Engineer: The target is a MIP18 family-like domain-containing protein from the TACK group. Its site spans helices and loops rich in tyrosine and proline.

Target sequence: MASDEVILRVKSALKIVYDPEIPVNVVDLGLIRDMRLEDDSLIIRMVMTAPGCPYEGYIAEMVRDAARAAAPELKDVRVEMENFPPWTPYEMTEEGRREFRERAGYDIMDAFIQRWGSKENYYEMVKKYLGIE

Starting nanobody: QVQLQESGGGLVQAGGSLRLSCAASRSIDRLINMNWYRQPPGMQRELVATILKKGVTGYADSVKGRFTISRDRARNTVYLQMNSLKPEDTGVYYCNAILRNRETGRYEKYWGQGTQVTVSS

The two are predicted to dock like this:
Amino acid sequence: MASDEVILRVKSALKIVYDPEIPVNVVDLGLIRDMRLEDDSLIIRMVMTAPGCPYEGYIAEMVRDAARAAAPELKDVRVEMENFPPWTPYEMTEEGRREFRERAGYDIMDAFIQRWGSKENYYEMVKKYLGIE
Amino acid sequence: QVQLQESGGGLVQAGGSLRLSCAASRSIDRLINMNWYRQPPGMQRELVATILKKGVTGYADSVKGRFTISRDRARNTVYLQMNSLKPEDTGVYYCNAILRNRETGRYEKYWGQGTQVTVSS
């Protein structure tokens, strides 16, 4: 089985899954950090847009279901959620950032920089929030 | 707590159109999103269209440009307009609604009974 083909097919299929608070699909938001095939099992590592997101379980379930539908030959699909590093708009695709701006009327990156100055500053705040060094 | 009723399925020839409806027993304004899934014969169900509370829509690649999801808030109904139908669109179509229970903070899923769509070549 060609692993690159399965991963690309699944990644395309995941574009139907949307974040309900930032209404851009999970792929164009950059929430999918890694996908790897080990035997016939797919492991998807991902992050949520904010710490403590109440929709985490819903999003993980939707991602798993879309992947299974796109690649029914897989034995298993697992979703692994990460807490750190946190998501920032730097991880968005150009398409996702453009679509957000057209819908929202402002650039999500400009708002992020205005509030935090840099992603490094934001990372330090999240470390304090999560209680890690 | 939310009941969903699909209608509009049937037999249609390739190239034809169908419009599915999903009526909700309660206001759809509280819902996170509403979805259309389909289950082709002998296969796992798949998400084909979604509409979020804020009106953003999404589609599976296999149906983009042919299917349109929409809603009528006054009638608590979500629609799936299916044009240029192909035999591979054959399956049971399910309406699905997601809401957040404000008292528990948990999300809940509700499903309709499904409606059969058969596209003959």
């Amino acid at each position: 089985m060609a692993s690159d083909e399965v991963i690309l097919r699944v990644k395309s299929a995941l574009k139907i899954v949307y974040d309900p608070e930032i209404p851009v699909n999970v792929v164009d938001l950059g929430l999918i950090r890694d996908m790897r095939l080990e035997d016939d099992s797919l492991i998807i590592r991902m992050v949520m847009t904010a710490p403590g997101c109440p929709y985490e379980g819903y999003i993980a379930e939707m991602v798993r279901d879309a992947a299974r539908a796109a690649a029914p030959e897989l034995k298993d699909v697992r979703v692994e959620m990460e807490n750190f590093p946190p998501w920032t708009p730097y991880e968005m695709t150009e398409e996702g950032r453009r679509e957000f701006r057209e819908r929202a009327g402002y650039d999500i990156m400009d708002a992020f920089i205005q509030r935090w100055g840099s992603k490094e500053n934001y990372y330090e705040m999240v470390k304090k929030y999560l209680g890690i060094e | 707590q939310v009941q969903l009723q699909e209608s509009g399925g049937g037999l249609v020839q390739a190239g034809g159109s169908l419009r599915l409806s999903c009526a909700a027993s309660r206001s759809i304004d509280r819902l996170i999103n509403m979805n259309w899934y389909r289950q082709p014969p002998g296969m796992q169900r798949e998400l084909v269209a979604t509409i979020l509370k804020k009106g953003v829509t999404g589609y599976a690649d296999s149906v983009k440009g042919r299917f349109t999801i929409s809603r009528d808030r006054a009638r608590n109904t979500v629609y799936l307009q299916m044009n240029s139908l192909k035999p591979e669109d054959t399956g049971v179509y399910y309406c699905n609604a997601i809401l957040r229970n404000r008292e528990t903070g948990r999300y809940e899923k509700y499903w309709g009974q499904g409606t059969q769509v058969t596209v003959s070549s």

Analyst: Every structure and change in binding here comes from prediction, with nothing measured. Numbering runs sequentially along each chain, without an antibody scheme.

Engineer: The first round tries G58->E in CDR2, where the glycine grazes target I16 and Y18. Which direction does binding move?

Analyst: Sharply downward, by prediction. No reliable pose emerges, so I can only infer that glutamate lacks room. The starting design remains the incumbent.

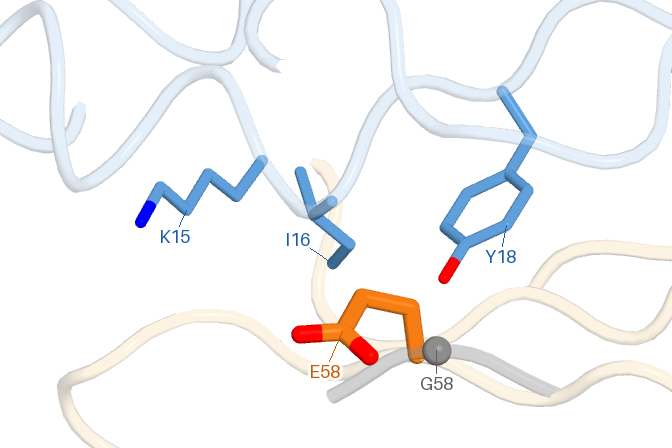
G58->E, with the old residue gray, the new one orange, and target K15, I16 and Y18 blue. Throughout, dashed lines are the polar contacts of just the one model drawn; the text counts only contacts that most of the models share.

Engineer: CDR2's L52 rests against target Y18 and P23. How should L52->Y rank against the incumbent?

Analyst: Far below it in predicted binding. Tyrosine keeps the Y18 contact and hydrogen-bonds to its backbone, but leaves P23. Framework contacts change too, suggesting the ring shifts the whole nanobody.

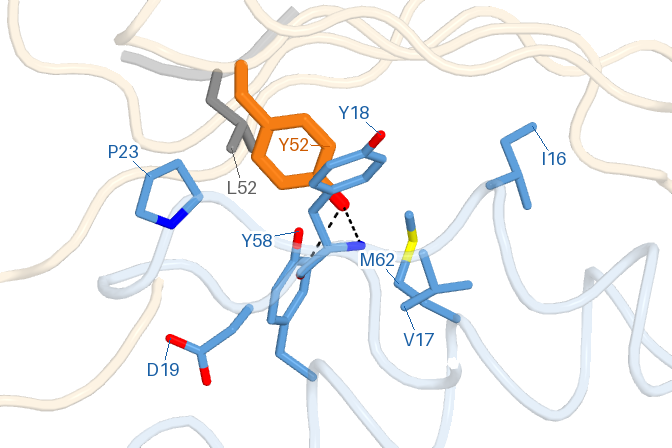
L52->Y beside target I16, Y18 and P23.

Engineer: CDR1's N33 hydrogen-bonds to target Y58. Does N33->K disrupt association?

Analyst: Yes, severely in the model, which finds no dependable pose. Lysine may be too long, or its charge costly to bury.

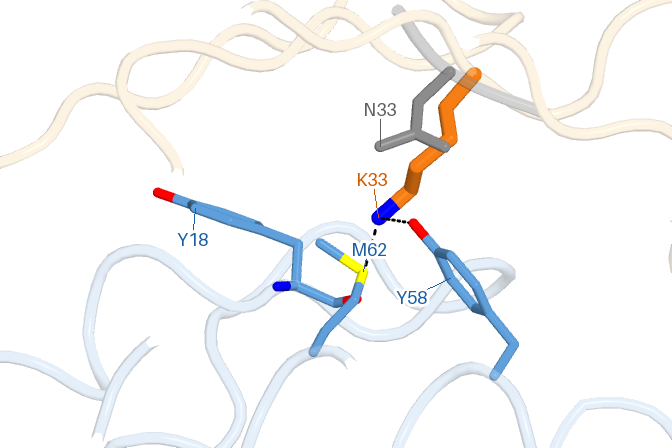
N33->K near target Y18, Y58 and M62.

Engineer: Binder G58 skims target I16 and Y18. Where does G58->D take binding?

Analyst: Downward, as computed. Aspartate touches and hydrogen-bonds to Y18, but binder V56 leaves target P23, and binder D61 loses its bond to target S12. Fitting it in probably displaces other contacts.

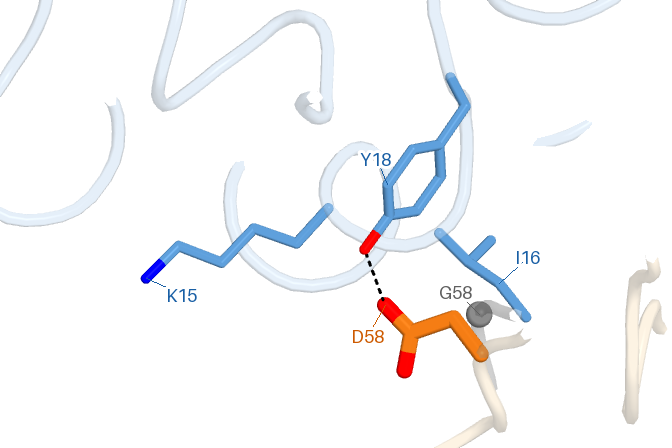
G58->D beside target K15, I16 and Y18.

Engineer: CDR2's T50 leans on target Y18. Where does T50->N rank?

Analyst: Far below the incumbent in modelled binding. Asparagine trades that packing for a hydrogen bond to the target's I16 backbone, while binder L52 and R100 leave target P23 and Y55, respectively. Threonine's compact, methyl-bearing shape likely suits the ring better.

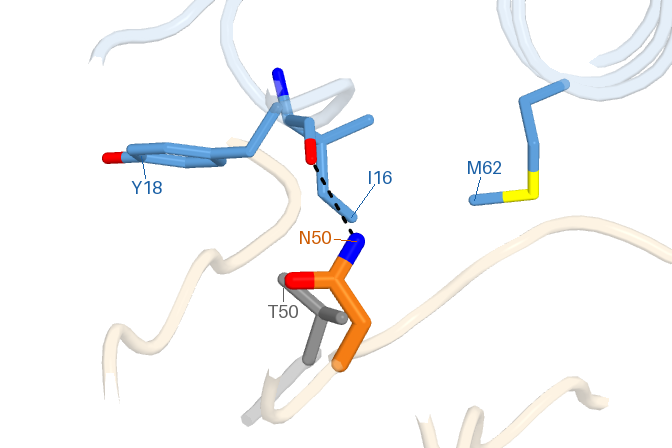
T50->N near target I16, Y18 and M62.

Engineer: CDR3's I98 lies against target Y58. Does I98->K disrupt association?

Analyst: No, predicted association is about the same, and the mutation is not kept. Lysine contacts target Y58 and M62, so its hydrocarbon stem may stand in for isoleucine.

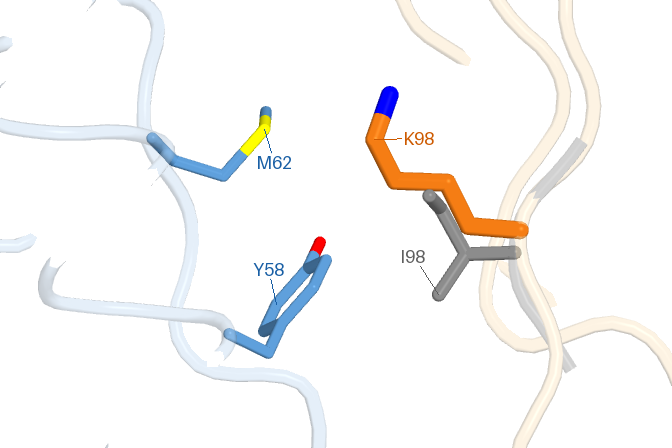
I98->K beside target Y58 and M62.

Engineer: CDR3's Y107 covers target G57 and Y58, hydrogen-bonding to their backbone and to target E61. Which way does Y107->F move binding?

Analyst: Nowhere; the prediction stays flat, and tyrosine remains. Phenylalanine loses those bonds but sits against target Y55 and Y58, suggesting the ring matters more than the hydroxyl.

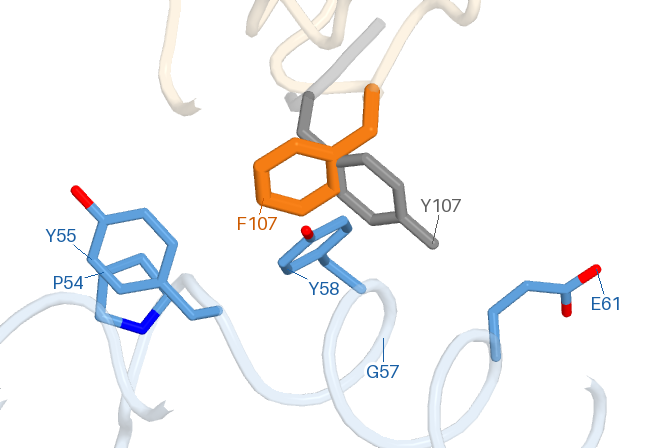
Y107->F among target Y55, G57, Y58 and E61.

Engineer: CDR2's G55 has no consistent target contact. How does G55->D rank?

Analyst: Above the incumbent in predicted binding, so it is carried forward. Aspartate finds no lasting partner either, and binder L52 leaves target P23, so the contacts don't explain the gain. Longer-range attraction to target R103 is one possibility.

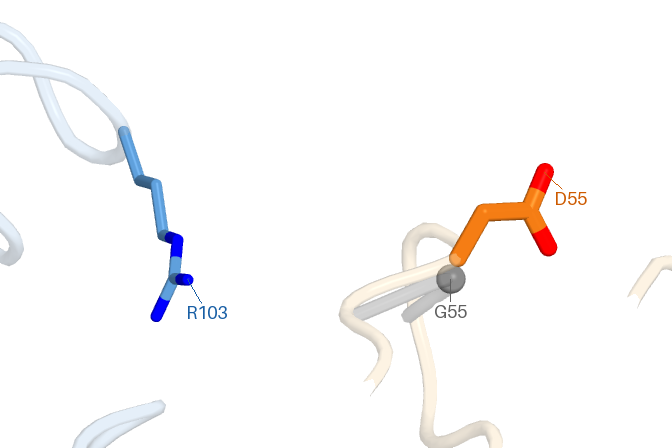
G55->D with target R103.

Engineer: CDR2's K53 also lacks a regular partner on the target. Does K53->N disrupt association?

Analyst: No, modelled association is essentially unaffected, and lysine stays. Asparagine remains unengaged. Binder N33 gains packing with target Y58, and binder L52 with target P23, without evident benefit.

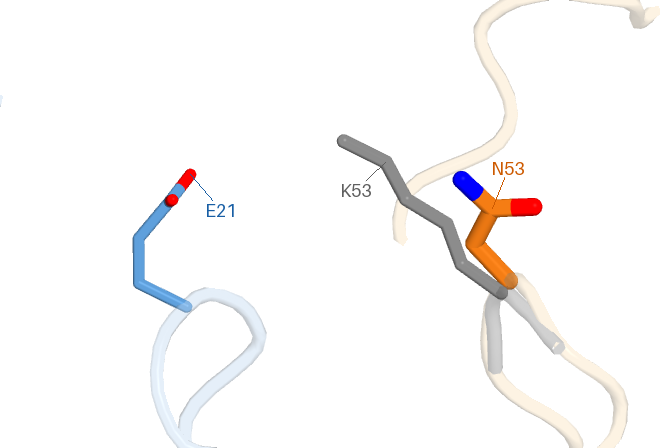
K53->N with target E21.

Engineer: CDR3's R100 only brushes target Y55. Which direction does binding go with R100->A?

Analyst: It is predicted to hold level, so arginine stays. Alanine brushes the same ring, suggesting the long side chain contributes little.

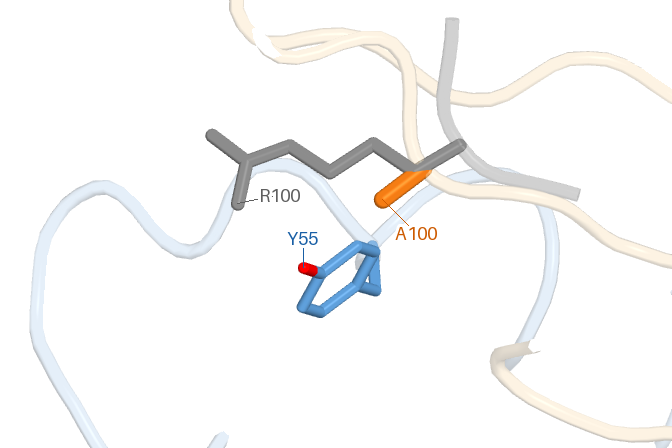
R100->A near target Y55.

Engineer: How does G58->Y rank, replacing the binder glycine that lightly touches target I16 and Y18?

Analyst: Far below the incumbent in computed binding, with no trustworthy pose. A neutral ring loses as the acids did, which points toward crowding more than charge alone.

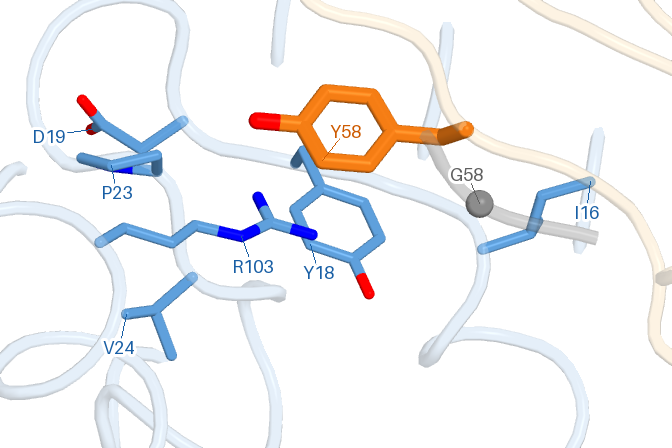
G58->Y among target I16, Y18, P23 and R103.

Engineer: Binder K53 still holds nothing on the target. Does reversing its charge with K53->D disrupt association?

Analyst: No, expected association hardly changes, and the incumbent stands. Binder L52 regains target P23, but the aspartate has no steady partner. This position probably faces mostly solvent in this design.

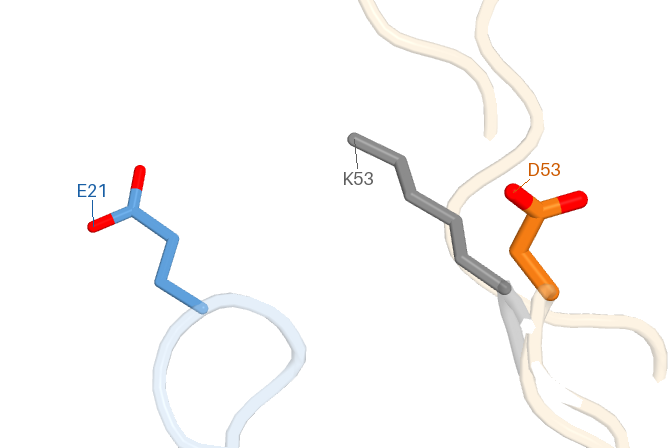
K53->D with target E21.

Engineer: Binder N33 has its hydrogen bond to target Y58. Where does N33->S move binding?

Analyst: Upward, by prediction, and it joins G55->D in the incumbent. Serine keeps the bond and nestles against Y58, as does binder I32. Binder K53 now hydrogen-bonds to target Y55, and binder Y107 switches its backbone bond from target Y58 to P54. The smaller side chain seems to let the surrounding loops settle closer.

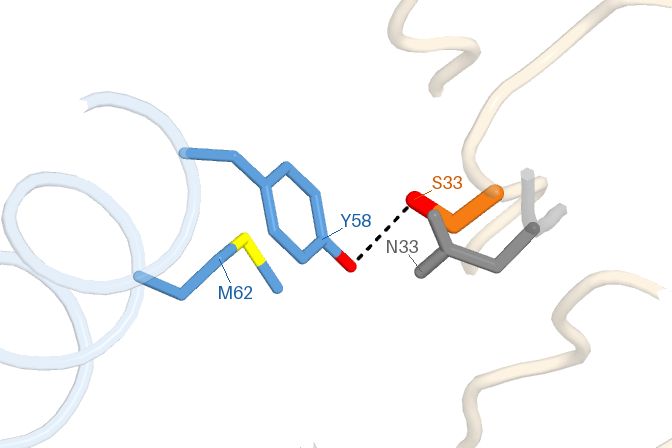
N33->S beside target Y58 and M62.

Engineer: CDR1's I32 now rests on target Y55 and Y58. How does I32->L rank?

Analyst: Below the incumbent in modelled binding. Leucine keeps both contacts and adds target P20, so the contacts don't explain the drop. Isoleucine's branching near the backbone may support the loop better.

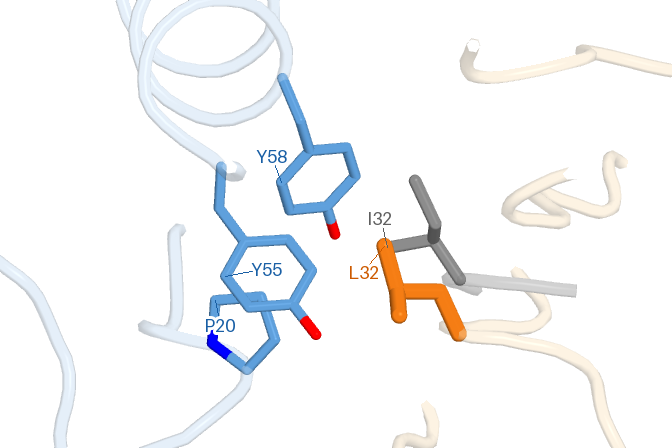
I32->L among target P20, Y55 and Y58.

Engineer: CDR2's Y59 just reaches target I16. Does Y59->W disrupt association?

Analyst: Yes, association is predicted to weaken. Tryptophan touches I16 just as faintly, leaving the loss unexplained by contacts.

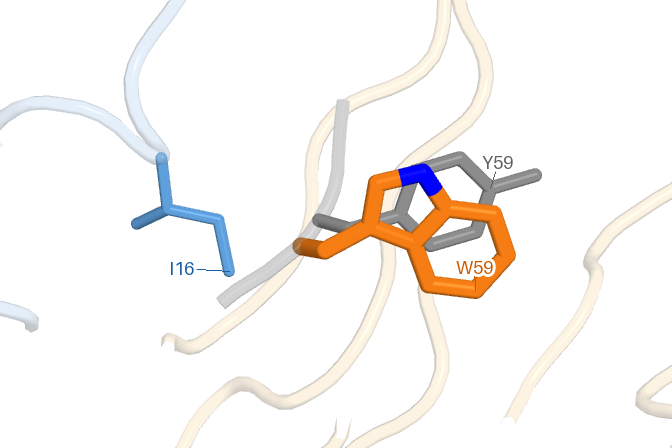
Y59->W near target I16.

Engineer: Binder S33 both touches and hydrogen-bonds to target Y58. Which way does S33->D send binding?

Analyst: Steeply downward in the model. Aspartate keeps both interactions, but binder I32, L52 and K53 lose target Y58, P20 and Y55, respectively. Taken with lysine's result, this suggests a snug spot that favors something small and uncharged.

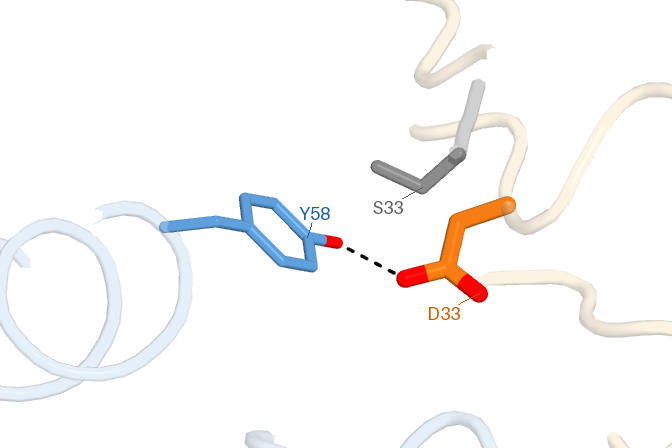
S33->D beside target Y58.

Engineer: Binder L52 now lies across target Y18 and P20. Where does L52->G rank?

Analyst: Far below the incumbent in predicted binding. Glycine loses Y18 and scarcely reaches P20, and a new salt bridge from binder K54 to target E21 doesn't compensate. Since tyrosine also lost, leucine likely supplies the hydrophobic bulk that fits.

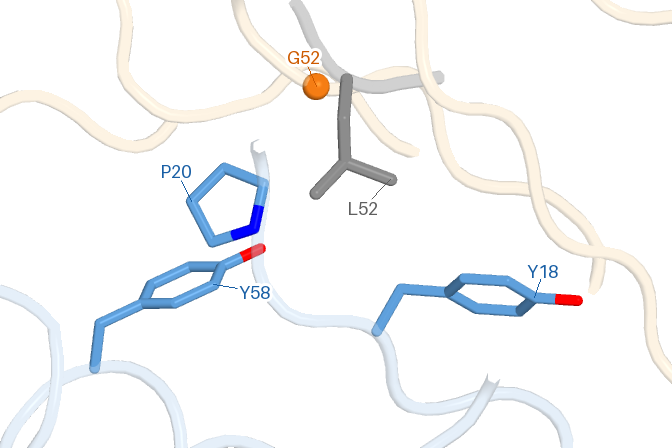
L52->G near target Y18, P20 and Y58.

Engineer: Binder G58 still grazes target I16 and Y18. Does G58->D disrupt association in the present incumbent?

Analyst: Yes, the predicted disruption is large, and this time no convincing pose appears. The altered interface may have even less room for a side chain.

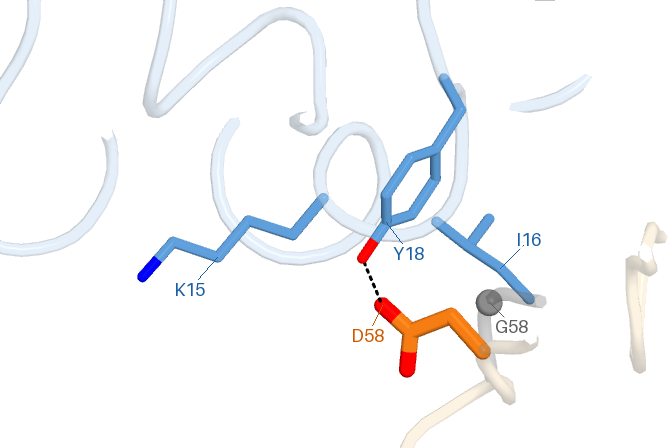
G58->D with target K15, I16 and Y18.

Engineer: Which design comes out best overall?

Analyst: The one carrying G55->D and N33->S. Its predicted binding is far better than the start's, and its interface is modelled with confidence.

Final sequence: QVQLQESGGGLVQAGGSLRLSCAASRSIDRLISMNWYRQPPGMQRELVATILKKDVTGYADSVKGRFTISRDRARNTVYLQMNSLKPEDTGVYYCNAILRNRETGRYEKYWGQGTQVTVSS

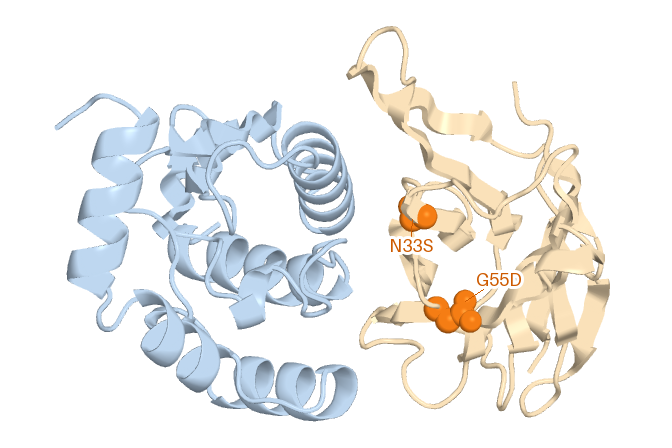
The final complex, with the target pale blue, the binder pale orange, and the N33->S and G55->D side chains as orange spheres.

Engineer: What does this target want from a binder?

Analyst: The predictions favor a close, mostly uncharged fit around target Y18 and Y58. On the Y18 side, they favor medium-sized, hydrophobic L52 in the binder, alongside V56, with threonine over asparagine at 50 and glycine at 58. Around target Y58, they favor small, polar S33 in the binder, isoleucine over leucine at 32, a hydrocarbon stretch at 98 and an aromatic ring at 107. Binder L47 covers target I16 and binder K109 forms a salt bridge with target E61, though neither is varied here. Aspartate at binder 55 is favored despite lacking a direct partner.

In the binder, the predictions argue against adding a side chain at 58, charge at 33, a much larger or smaller residue at 52, and tryptophan at 59. They also warn against trusting a new hydrogen bond when existing packing is lost to make it.